# Mutating a nanobody against an algal globin

The target is a globin domain-containing protein from a green alga of the Closterium peracerosum-strigosum-littorale complex. The site combines a loop near the N-terminus, a helical surface carrying both charged and hydrophobic side chains, and the C-terminal tail.

Target sequence: MGSLGSSGAAEFILPSEQVQLIKDSFKAKIQADVPYHAMTLFINLFKIVPEAKGLISMTRDYTGPMRENKALQAHATTVLKKVVNIATNLDKEKQVEMYRTSLATLGGRHIGYGVKLKHAAKLRDAFVLTIANAMGDTWRGDVEAAWIAAYDAIEQMFVVGLVGLAAPK

Starting nanobody: QVQLVESGGGLVQPGGSLRLSCAASGFALSSAWNYWVRQAPGKGPEWLSHMSAKNGSKKYTDSVKGRFTISRDNAKNTLYLQMNSLKPDDTAVYYCVAIVRIRSLNVYWGQGTQVTVSS

Predicted structure:
Amino acid sequence: MGSLGSSGAAEFILPSEQVQLIKDSFKAKIQADVPYHAMTLFINLFKIVPEAKGLISMTRDYTGPMRENKALQAHATTVLKKVVNIATNLDKEKQVEMYRTSLATLGGRHIGYGVKLKHAAKLRDAFVLTIANAMGDTWRGDVEAAWIAAYDAIEQMFVVGLVGLAAPK
Amino acid sequence: QVQLVESGGGLVQPGGSLRLSCAASGFALSSAWNYWVRQAPGKGPEWLSHMSAKNGSKKYTDSVKGRFTISRDNAKNTLYLQMNSLKPDDTAVYYCVAIVRIRSLNVYWGQGTQVTVSS
């Protein structure tokens, strides 16, 4: 089957070199304690946009120390693992085509939760801060560019669904 | 200010053709994902086609594939939908939509242009 024009997936495909930088830096700085970094992501999100606590059932009425919120920890861990799994496979065209569909579906589900485009923008800020903090002195140049490119691709595929523009099956 | 303005709609007989235009201002269409969406009476919005930002790749829903062609003139900052072999079922309001990153992701819709295919 030839391309009927270029595939839409092609715009989200990252060079294998960038994907390798993500794999190596994740293994070096994050893999040993994914739950910790996932919680840091949500803590950073709540610092940046406090109303996000009200959008998440696990935090809406929670009054204790956030790092002790086990329900949020489980959810946050799932989120970060999914982002990393997708990011580390963005050099594979068949995988990217599948992610376009699955991320658009996921984005569409978040409409019902009250998630808006502005919340997605703030989650991007929280994600970048979280990964930068985890990388420390190694957050520079090509590593930074690779993580941002991966997240921006994932965000756009998700947002297509969040705003109701997912292609029909 | 960001604006999308559709034009080129009208009344046409079955088998006829129309070319829709969407003039964009406030951002470059070449930096955005561009879409055509239609809404027929009594139905929800239907995605028809998109053109990606960087490589200009195109995709079409099955019902319009081979009949409709999306294109973009970057110099005029205008998106087009060439519609051939029109059928009564193509009757709808047609919308131009763009997703573009201006600091954060933004979604813009045009006002729509009516297309009526009737004998």
């Amino acid at each position: 089957m030839g391309s009927l024009g270029s595939s839409g997936a092609a715009e989200f495909i990252l060079p294998s070199e960038q994907v390798q930088l993500i794999k190596d830096s994740f293994k070096a700085k994050i893999q040993a304690d994914v739950p910790y970094h996932a919680m840091t992501l949500f803590i950073n999100l709540f610092k940046i946009v406090p109303e996000a606590k009200g959008l998440i059932s696990m935090t809406r009425d929670y009054t204790g120390p956030m790092r002790e919120n086990k329900a949020l920890q489980a959810h946050a861990t799932t989120v970060l693992k999914k982002v990393v799994n997708i990011a580390t496979n963005l050099d594979k065209e068949k995988q990217v085509e599948m992610y376009r569909t699955s991320l658009a579906t996921l984005g569409g589900r978040h409409i019902g939760y009250g998630v808006k485009l502005k919340h997605a923008a703030k989650l991007r800020d929280a994600f970048v801060l979280t990964i930068a903090n985890a990388m420390g002195d190694t957050w520079r140049g090509d590593v930074e560019a690779a993580w941002i490119a991966a997240y921006d691709a994932i965000e756009q595929m998700f947002v297509v669904g969040l705003v109701g523009l997912a292609a029909p099956k | 200010q960001v604006q999308l303005v559709e034009s080129g709609g009208g009344l046409v007989q079955p088998g006829g053709s129309l070319r829709l235009s969407c003039a964009a201002s406030g951002f470059a269409l070449s930096s955005a994902w561009n879409y055509w969406v239609r809404q027929a009476p009594g139905k929800g919005p239907e995605w028809l086609s998109h053109m990606s930002a960087k490589n200009g790749s195109k995709k079409y829903t099955d019902s319009v594939k081979g009949r409709f062609t999306i294109s973009r003139d970057n110099a005029k900052n205008t998106l087009y939908l060439q519609m051939n072999s029109l059928k009564p079922d193509d009757t709808a309001v047609y919308y131009c939509v763009a997703i573009v990153r201006i600091r954060s992701l933004n979604v813009y819709w045009g006002q729509g242009t009516q297309v009526t295919v009737s004998s």

All structures here are computed, and the binding outcomes are predictions drawn from them rather than measurements. Numbering runs sequentially along each chain and follows no antibody scheme.

At the start, the nanobody's CDR2 sits at target Glu11, its CDR3 lies along the target helix from Asp152 to Val163, and its Tyr35 and Trp47 meet the tail. Each step mutates the working design, meaning the best nanobody so far.

## 1. p.Trp33Arg/p.Leu105Asn

Trp33 in CDR1 hydrogen-bonds to target Glu11 and rests against Phe12 and Gln156, while Leu105 in CDR3 covers target Glu155, Gln156 and Val159. Predicted binding is greatly reduced, and the starting design stays. The variant cannot be placed reliably, probably because two hydrophobic contact residues become polar at once.

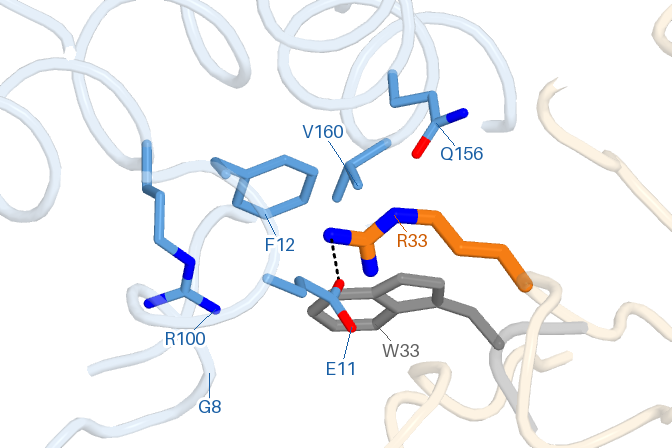
p.Trp33Arg near target Glu11, Phe12 and Gln156, with the old side chain gray, the new one orange and target residues blue. Only one of the repeated predictions is pictured each time, with dashes for its possible hydrogen bonds; a bond that most other predictions lack is treated as absent in the text.

## 2. p.Arg101Leu/p.Ser104Asn

In CDR3, Arg101 forms salt bridges with target Asp152 and Glu155, and Ser104 grazes target Ala121. The pair badly underperforms in silico and is dropped. No dependable binding mode emerges. Leucine cannot pair with carboxylates, which makes it the likelier cause, although the mutations are not separated.

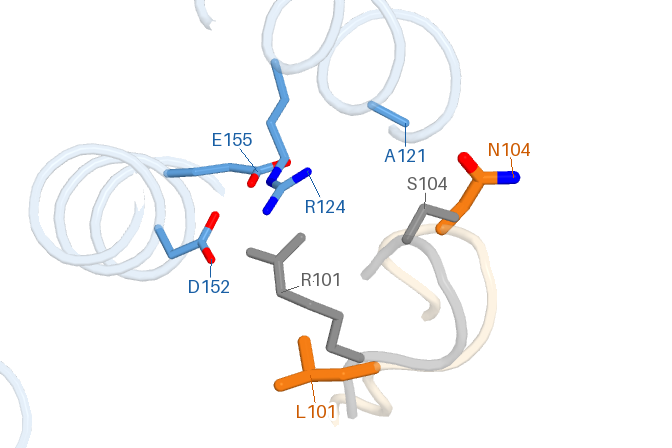
p.Arg101Leu/p.Ser104Asn laid onto the earlier pose, with target Ala121, Arg124, Asp152 and Glu155.

## 3. p.Ser52Glu/p.Leu105Thr

Ser52 in CDR2 hydrogen-bonds to target Glu11, and Leu105 lies on the target helix around Val159. By the model, this variant is far less likely to bind, so it is set aside. Its placement is uncertain. A long acidic side chain may crowd and repel Glu11, and threonine may be too short and polar to replace leucine.

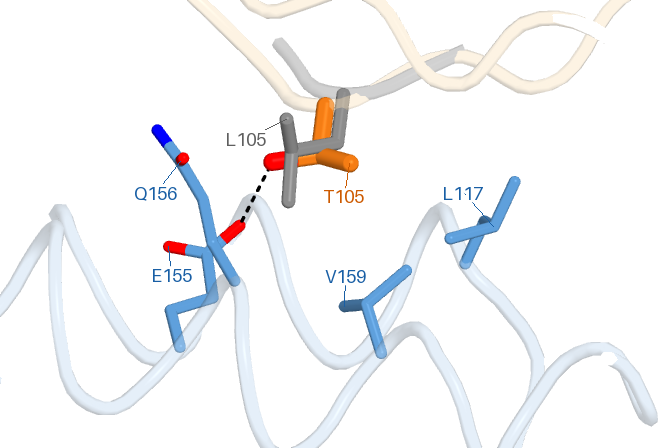
p.Leu105Thr beside target Leu117, Glu155, Gln156 and Val159.

## 4. p.Ala53Pro/p.Asn55Ser

In CDR2, the Ala53 backbone hydrogen-bonds to target Glu11, while Asn55 only brushes target Ser6, Ser7, Ala10 and Glu11. The variant is predicted to bind more tightly and becomes the working design.

Proline has no amide hydrogen to donate and instead leans against Glu11, while Ser55 now bonds to that glutamate through both backbone and side chain. Proline may also stiffen the turn in a suitable shape, but this step cannot divide the credit.

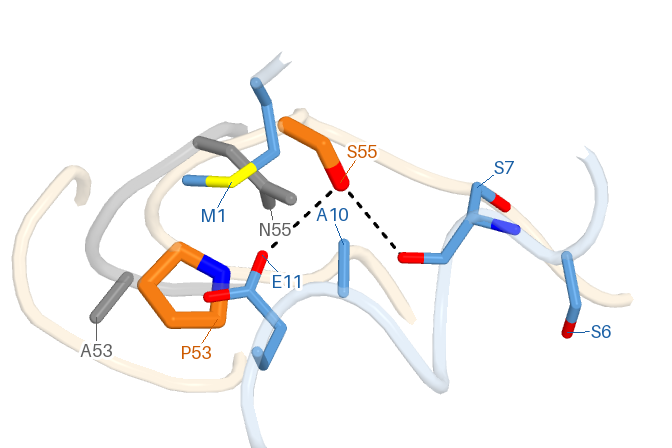
p.Ala53Pro/p.Asn55Ser with target Ser6, Ser7, Ala10 and Glu11.

## 5. p.Ser55Trp/p.Val107Phe

Ser55 holds target Glu11 by hydrogen bonds, and Val107 in CDR3 touches target Leu117 and Val163. These mutations are predicted to destabilize the complex severely, and neither is kept. There is no trustworthy structure to inspect, but the serine hydroxyl is gone, and either aromatic ring could be too bulky.

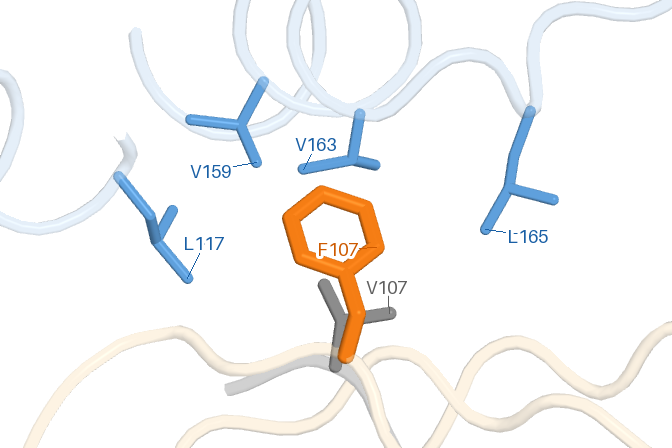
p.Val107Phe laid onto the earlier pose, among target Leu117, Val159, Val163 and Leu165.

## 6. p.Leu105Met

Leu105, which rests on target Glu155, Gln156 and Val159, now changes alone. The mutant is predicted to bind far more weakly, so leucine stays. The model finds no convincing arrangement even for this conservative swap. Hydrophobicity alone seems insufficient, and a need for leucine's branched shape and reach would also fit steps 1 and 3.

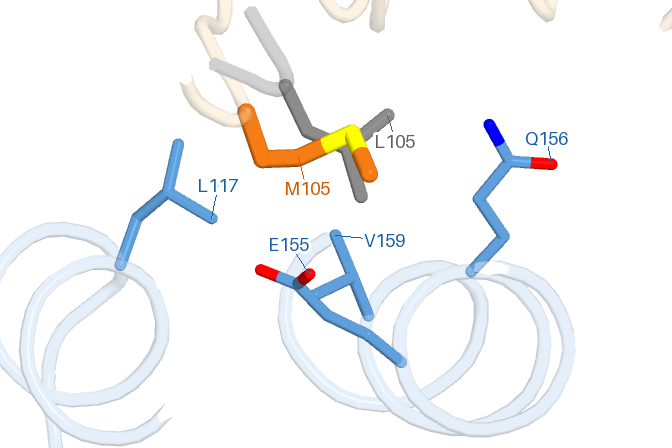
p.Leu105Met against target Glu155, Gln156 and Val159.

## 7. p.Pro53Lys/p.Ser55Tyr

Both CDR2 residues engage target Glu11, Pro53 by packing and Ser55 by hydrogen bonding. Predicted binding falls steeply, and the working design is unchanged. The complex is too uncertain for reading contacts. Plausibly the turn loses rigidity, and tyrosine cannot put its hydroxyl where serine does.

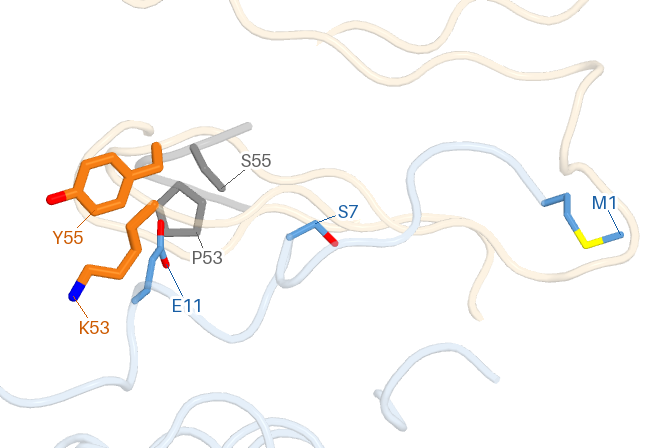
p.Pro53Lys/p.Ser55Tyr near target Met1, Ser7 and Glu11.

## 8. p.Tyr35Trp

Tyr35 in CDR1 lies against Leu165 in the target's tail. Tryptophan underperforms by a wide margin in silico and is discarded. The nanobody has no well-defined position, perhaps because the larger ring does not fit the space beside Leu165.

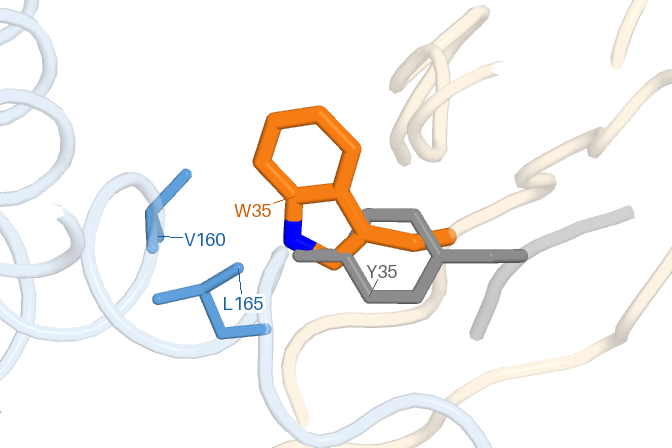
p.Tyr35Trp with target Val160 and Leu165.

## 9. p.Asn106Tyr

Asn106 in CDR3 makes only glancing contact with target Leu117. The model rates the mutant much less likely to bind, and asparagine is retained. No reliable complex results, which so slight a contact does not explain. Tyrosine might disturb the loop that presents the neighboring Leu105 and Val107.

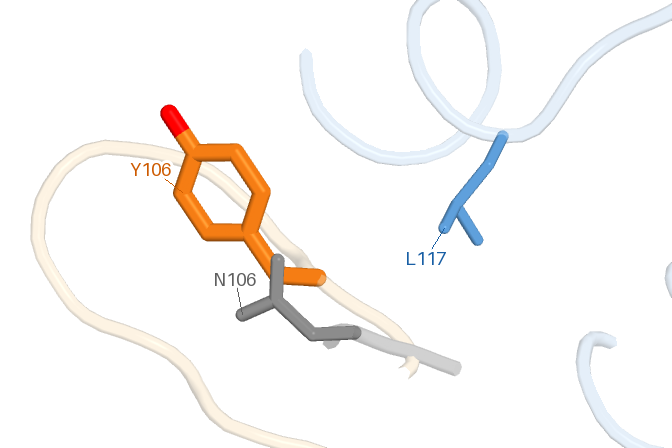
p.Asn106Tyr beside target Leu117.

## 10. p.Asn34Met/p.Ser104Pro

Asn34 in CDR1 has no consistent contact with the target, and Ser104 just reaches target Ala121. Predicted binding is sharply reduced, so both mutations are left behind.

The new residues touch as little as the old ones. Elsewhere, binder Arg101 gains contact with target Gln156, and binder Arg103 approaches the like-charged target Arg124. That repulsion, or strain from proline in CDR3, may contribute.

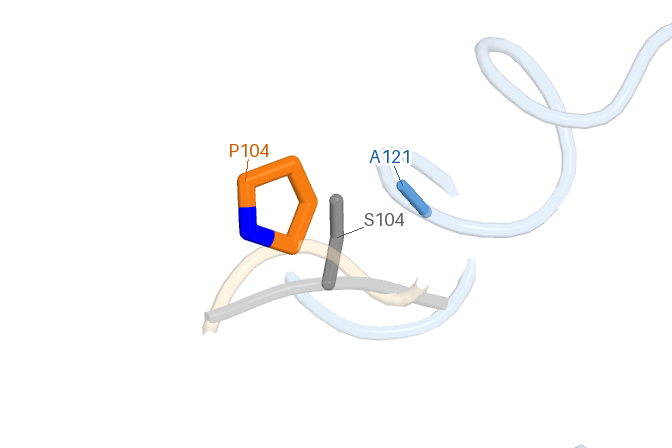
p.Ser104Pro next to target Ala121.

## 11. p.Lys58Thr

Lys58 in CDR2 makes no lasting contact with the target. The threonine variant outperforms the working design in silico and replaces it.

Thr58 itself only skims target Ser6. Farther away, binder Tyr35 gains contact with target Val160, and framework Trp47 settles against target Leu165 and hydrogen-bonds to its backbone. The benefit looks indirect, possibly a small change in how the nanobody sits.

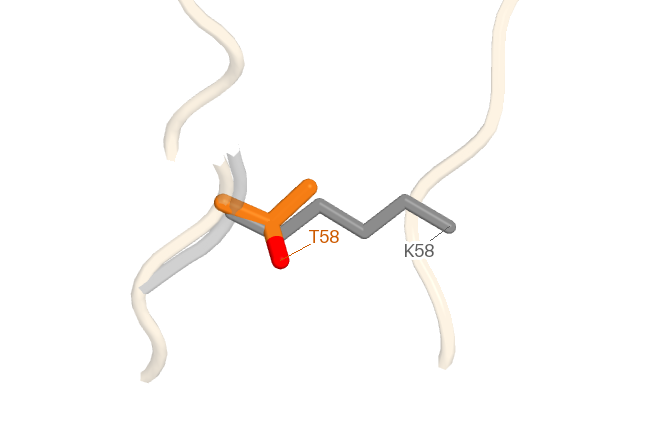
p.Lys58Thr, with no target residue near enough to draw.

## 12. p.Pro53Ala

Pro53, which leans on target Glu11, reverts to alanine. The revertant is predicted to bind more weakly, and proline remains.

Ala53 recovers its backbone bond to Glu11, but binder Trp47 and Ser57 lose their bonds to the target backbone at Leu165 and Ser6, and binder Tyr35 leaves target Val160. Proline therefore contributes in its own right here, probably by shaping the loop.

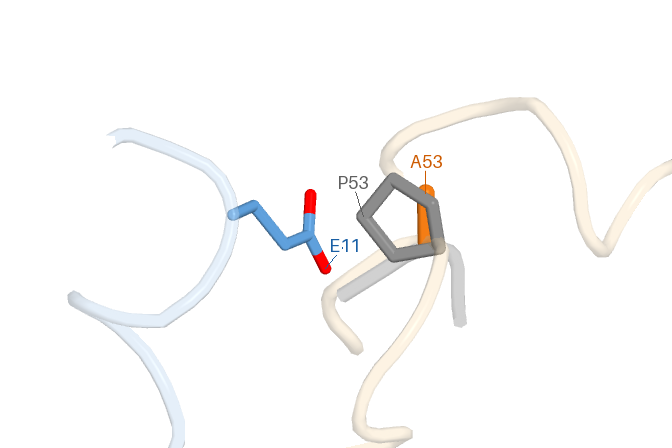
p.Pro53Ala at target Glu11.

## 13. p.Ser57Trp

Ser57 in CDR2 hydrogen-bonds to the target backbone at Ser6 and Gly8. The mutation is predicted to destabilize the complex markedly, so the working design keeps serine.

Trp57 retains the Ser6 bond and spreads over target Ser6, Ser7 and Gly8. However, the Gly8 bond disappears, as do those from binder Trp47 to target Leu165 and from the binder's Lys54 backbone to target Glu11. In this background, accommodating the ring seems to unsettle other contacts.

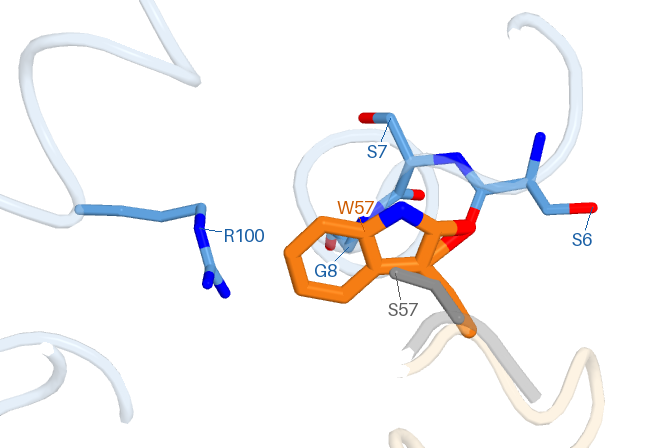
p.Ser57Trp with target Ser6, Ser7, Gly8 and Arg100.

## 14. p.Ser55Val/p.Val107Ile

Ser55 bonds to target Glu11, and Val107 sits against target Leu117 and Val163. Modeled binding is far weaker, and the pair is not carried forward. The binding geometry is unresolved. Valine is fairly small but lacks a hydroxyl, and isoleucine adds bulk, so either could be responsible.

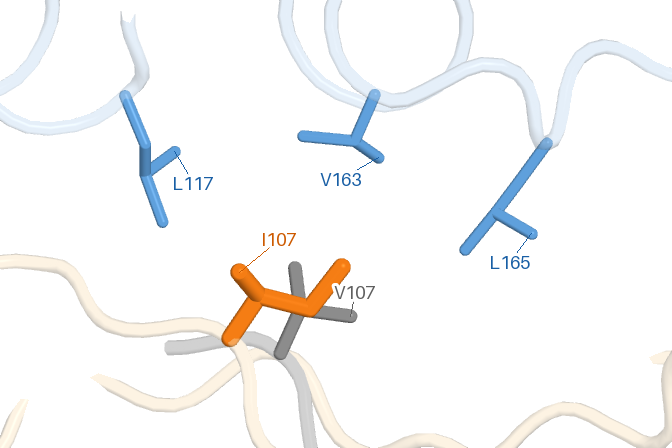
p.Val107Ile among target Leu117, Val163 and Leu165.

## 15. p.Ser52Asp

Ser52 touches target Glu11 and hydrogen-bonds to it. Predicted binding is improved, and Asp52 joins the working design.

The aspartate forms a salt bridge with target Arg100. That apparently outweighs its closeness to the negative Glu11 and the loss of serine's hydrogen bond. Binder Trp33 trades target Gly8 for Gln156, while binder Tyr35 loses target Val160 and binder Arg101 loses its bond to the backbone of target Asp152. Glutamate in step 3 carries the same charge, so its extra length or the accompanying p.Leu105Thr may explain the difference.

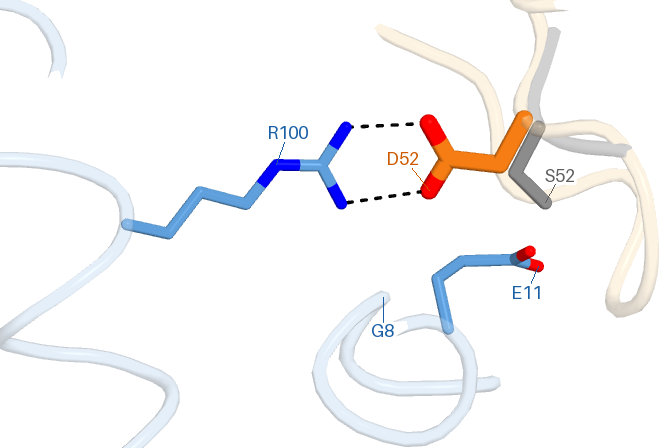
p.Ser52Asp near target Gly8, Glu11 and Arg100.

## 16. p.Tyr35Val

Tyr35 still contacts target Leu165. With valine, the nanobody is much less likely to bind, by the model, and tyrosine is kept. No credible placement is found. Together with step 8, this suggests a closely matched space that valine underfills and tryptophan overfills.

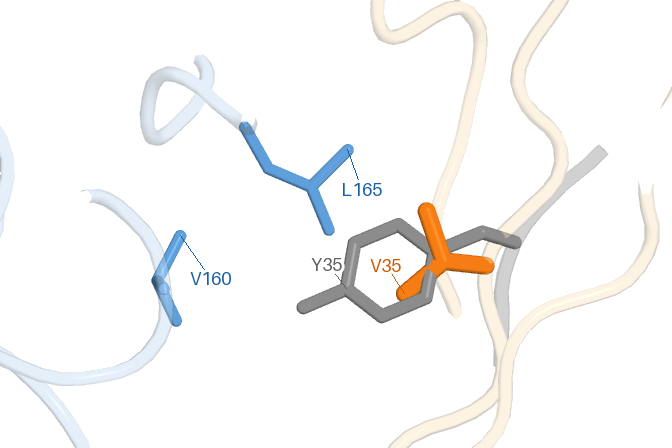
p.Tyr35Val beside target Val160 and Leu165.

## 17. p.His50Asn/p.Met51Phe

In CDR2, His50 lightly touches target Arg100, and Met51 has no regular target partner. The variant strongly underperforms in silico and is dropped.

Direct contacts at both positions are much the same, but binder Ser55 loses its hydrogen bonds to target Glu11. Changes at the base of the loop may displace its tip.

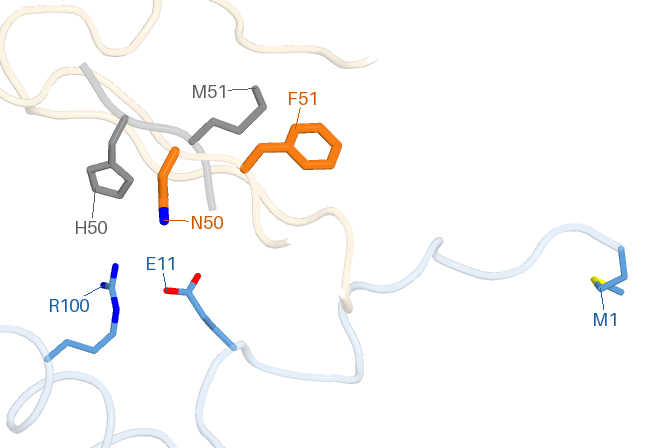
p.His50Asn/p.Met51Phe with target Met1, Glu11 and Arg100.

## 18. p.Ser57Trp/p.Ile99Leu

Ser57 by now only grazes target Ser6, Ser7 and Gly8, while Ile99 in CDR3 contacts target Val160 and Leu165. The pair is predicted to stabilize the complex, and both mutations are adopted.

Trp57 hydrogen-bonds to the backbone of target Ser6 and covers Ser6, Ser7, Gly8 and Arg100. Leu99 lies against target Gln156, Val159 and Val160. Binder His50 gains a hydrogen bond to target Arg100, and binder Ser55 reaches target Ala10.

The contrast with step 13 shows that context matters. Here the serine has no hydrogen bonds to forfeit, Asp52 may position Arg100 for the ring, and Leu99 may improve the fit on the helix. These effects cannot be separated.

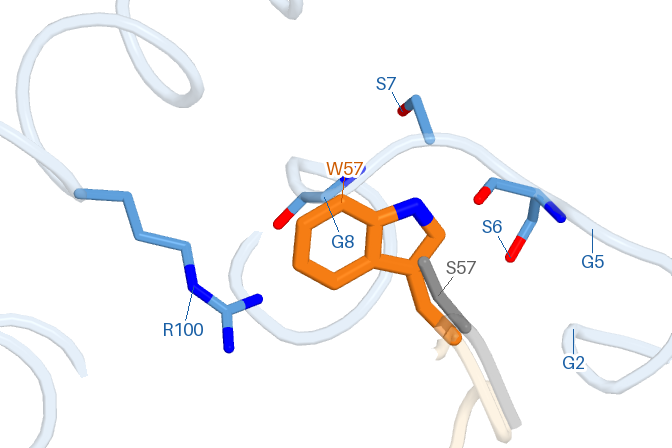
p.Ser57Trp alongside target Gly5, Ser6, Ser7, Gly8 and Arg100.

## The resulting design

The best design comes from step 18 and carries p.Ser52Asp/p.Ala53Pro/p.Asn55Ser/p.Ser57Trp/p.Lys58Thr/p.Ile99Leu. It is predicted to bind far more tightly than the starting nanobody, and its interface is modeled with confidence.

Final sequence: QVQLVESGGGLVQPGGSLRLSCAASGFALSSAWNYWVRQAPGKGPEWLSHMDPKSGWTKYTDSVKGRFTISRDNAKNTLYLQMNSLKPDDTAVYYCVALVRIRSLNVYWGQGTQVTVSS

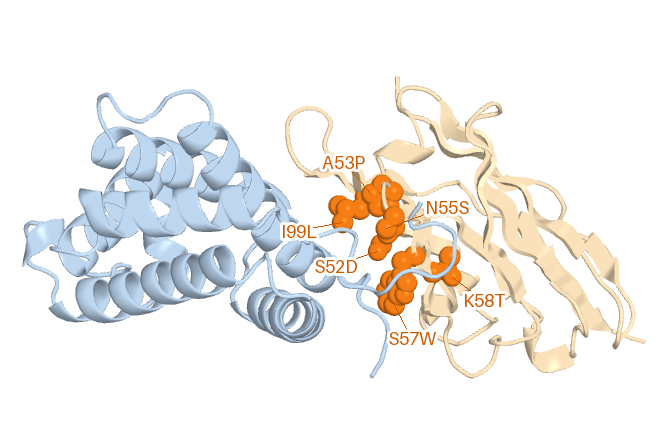
The whole final complex, with the target pale blue, the nanobody pale orange and side chains that differ from the start as orange spheres.

## What this target wants

Around target Glu11, the predictions favor a compact CDR2 turn, with Pro53 for shape and with Ser55 and the Lys54 backbone for hydrogen bonds, flanked by the aromatic Trp33. Target Arg100 suits a short acid at binder position 52, with His50 alongside. Trp57 is favored only in the design that also has Asp52 and Leu99, and Thr58 seems to help indirectly.

On the target helix, the favored designs keep binder Arg101 opposite Asp152 and Glu155, and cover the adjoining surface with the branched aliphatic side chains of binder Leu99, Leu105 and Val107. At the tail, binder Tyr35, Trp47 and Val97 gather around target Leu165.

The predictions argue against resizing binder Tyr35, replacing Leu105 even with methionine, or putting tyrosine at 106. On the evidence of paired mutations, they also disfavor enlarging Ser55 or Val107 and removing Trp33 or Arg101. Residues that hardly touch the target deserve similar care, since they may position the ones that do.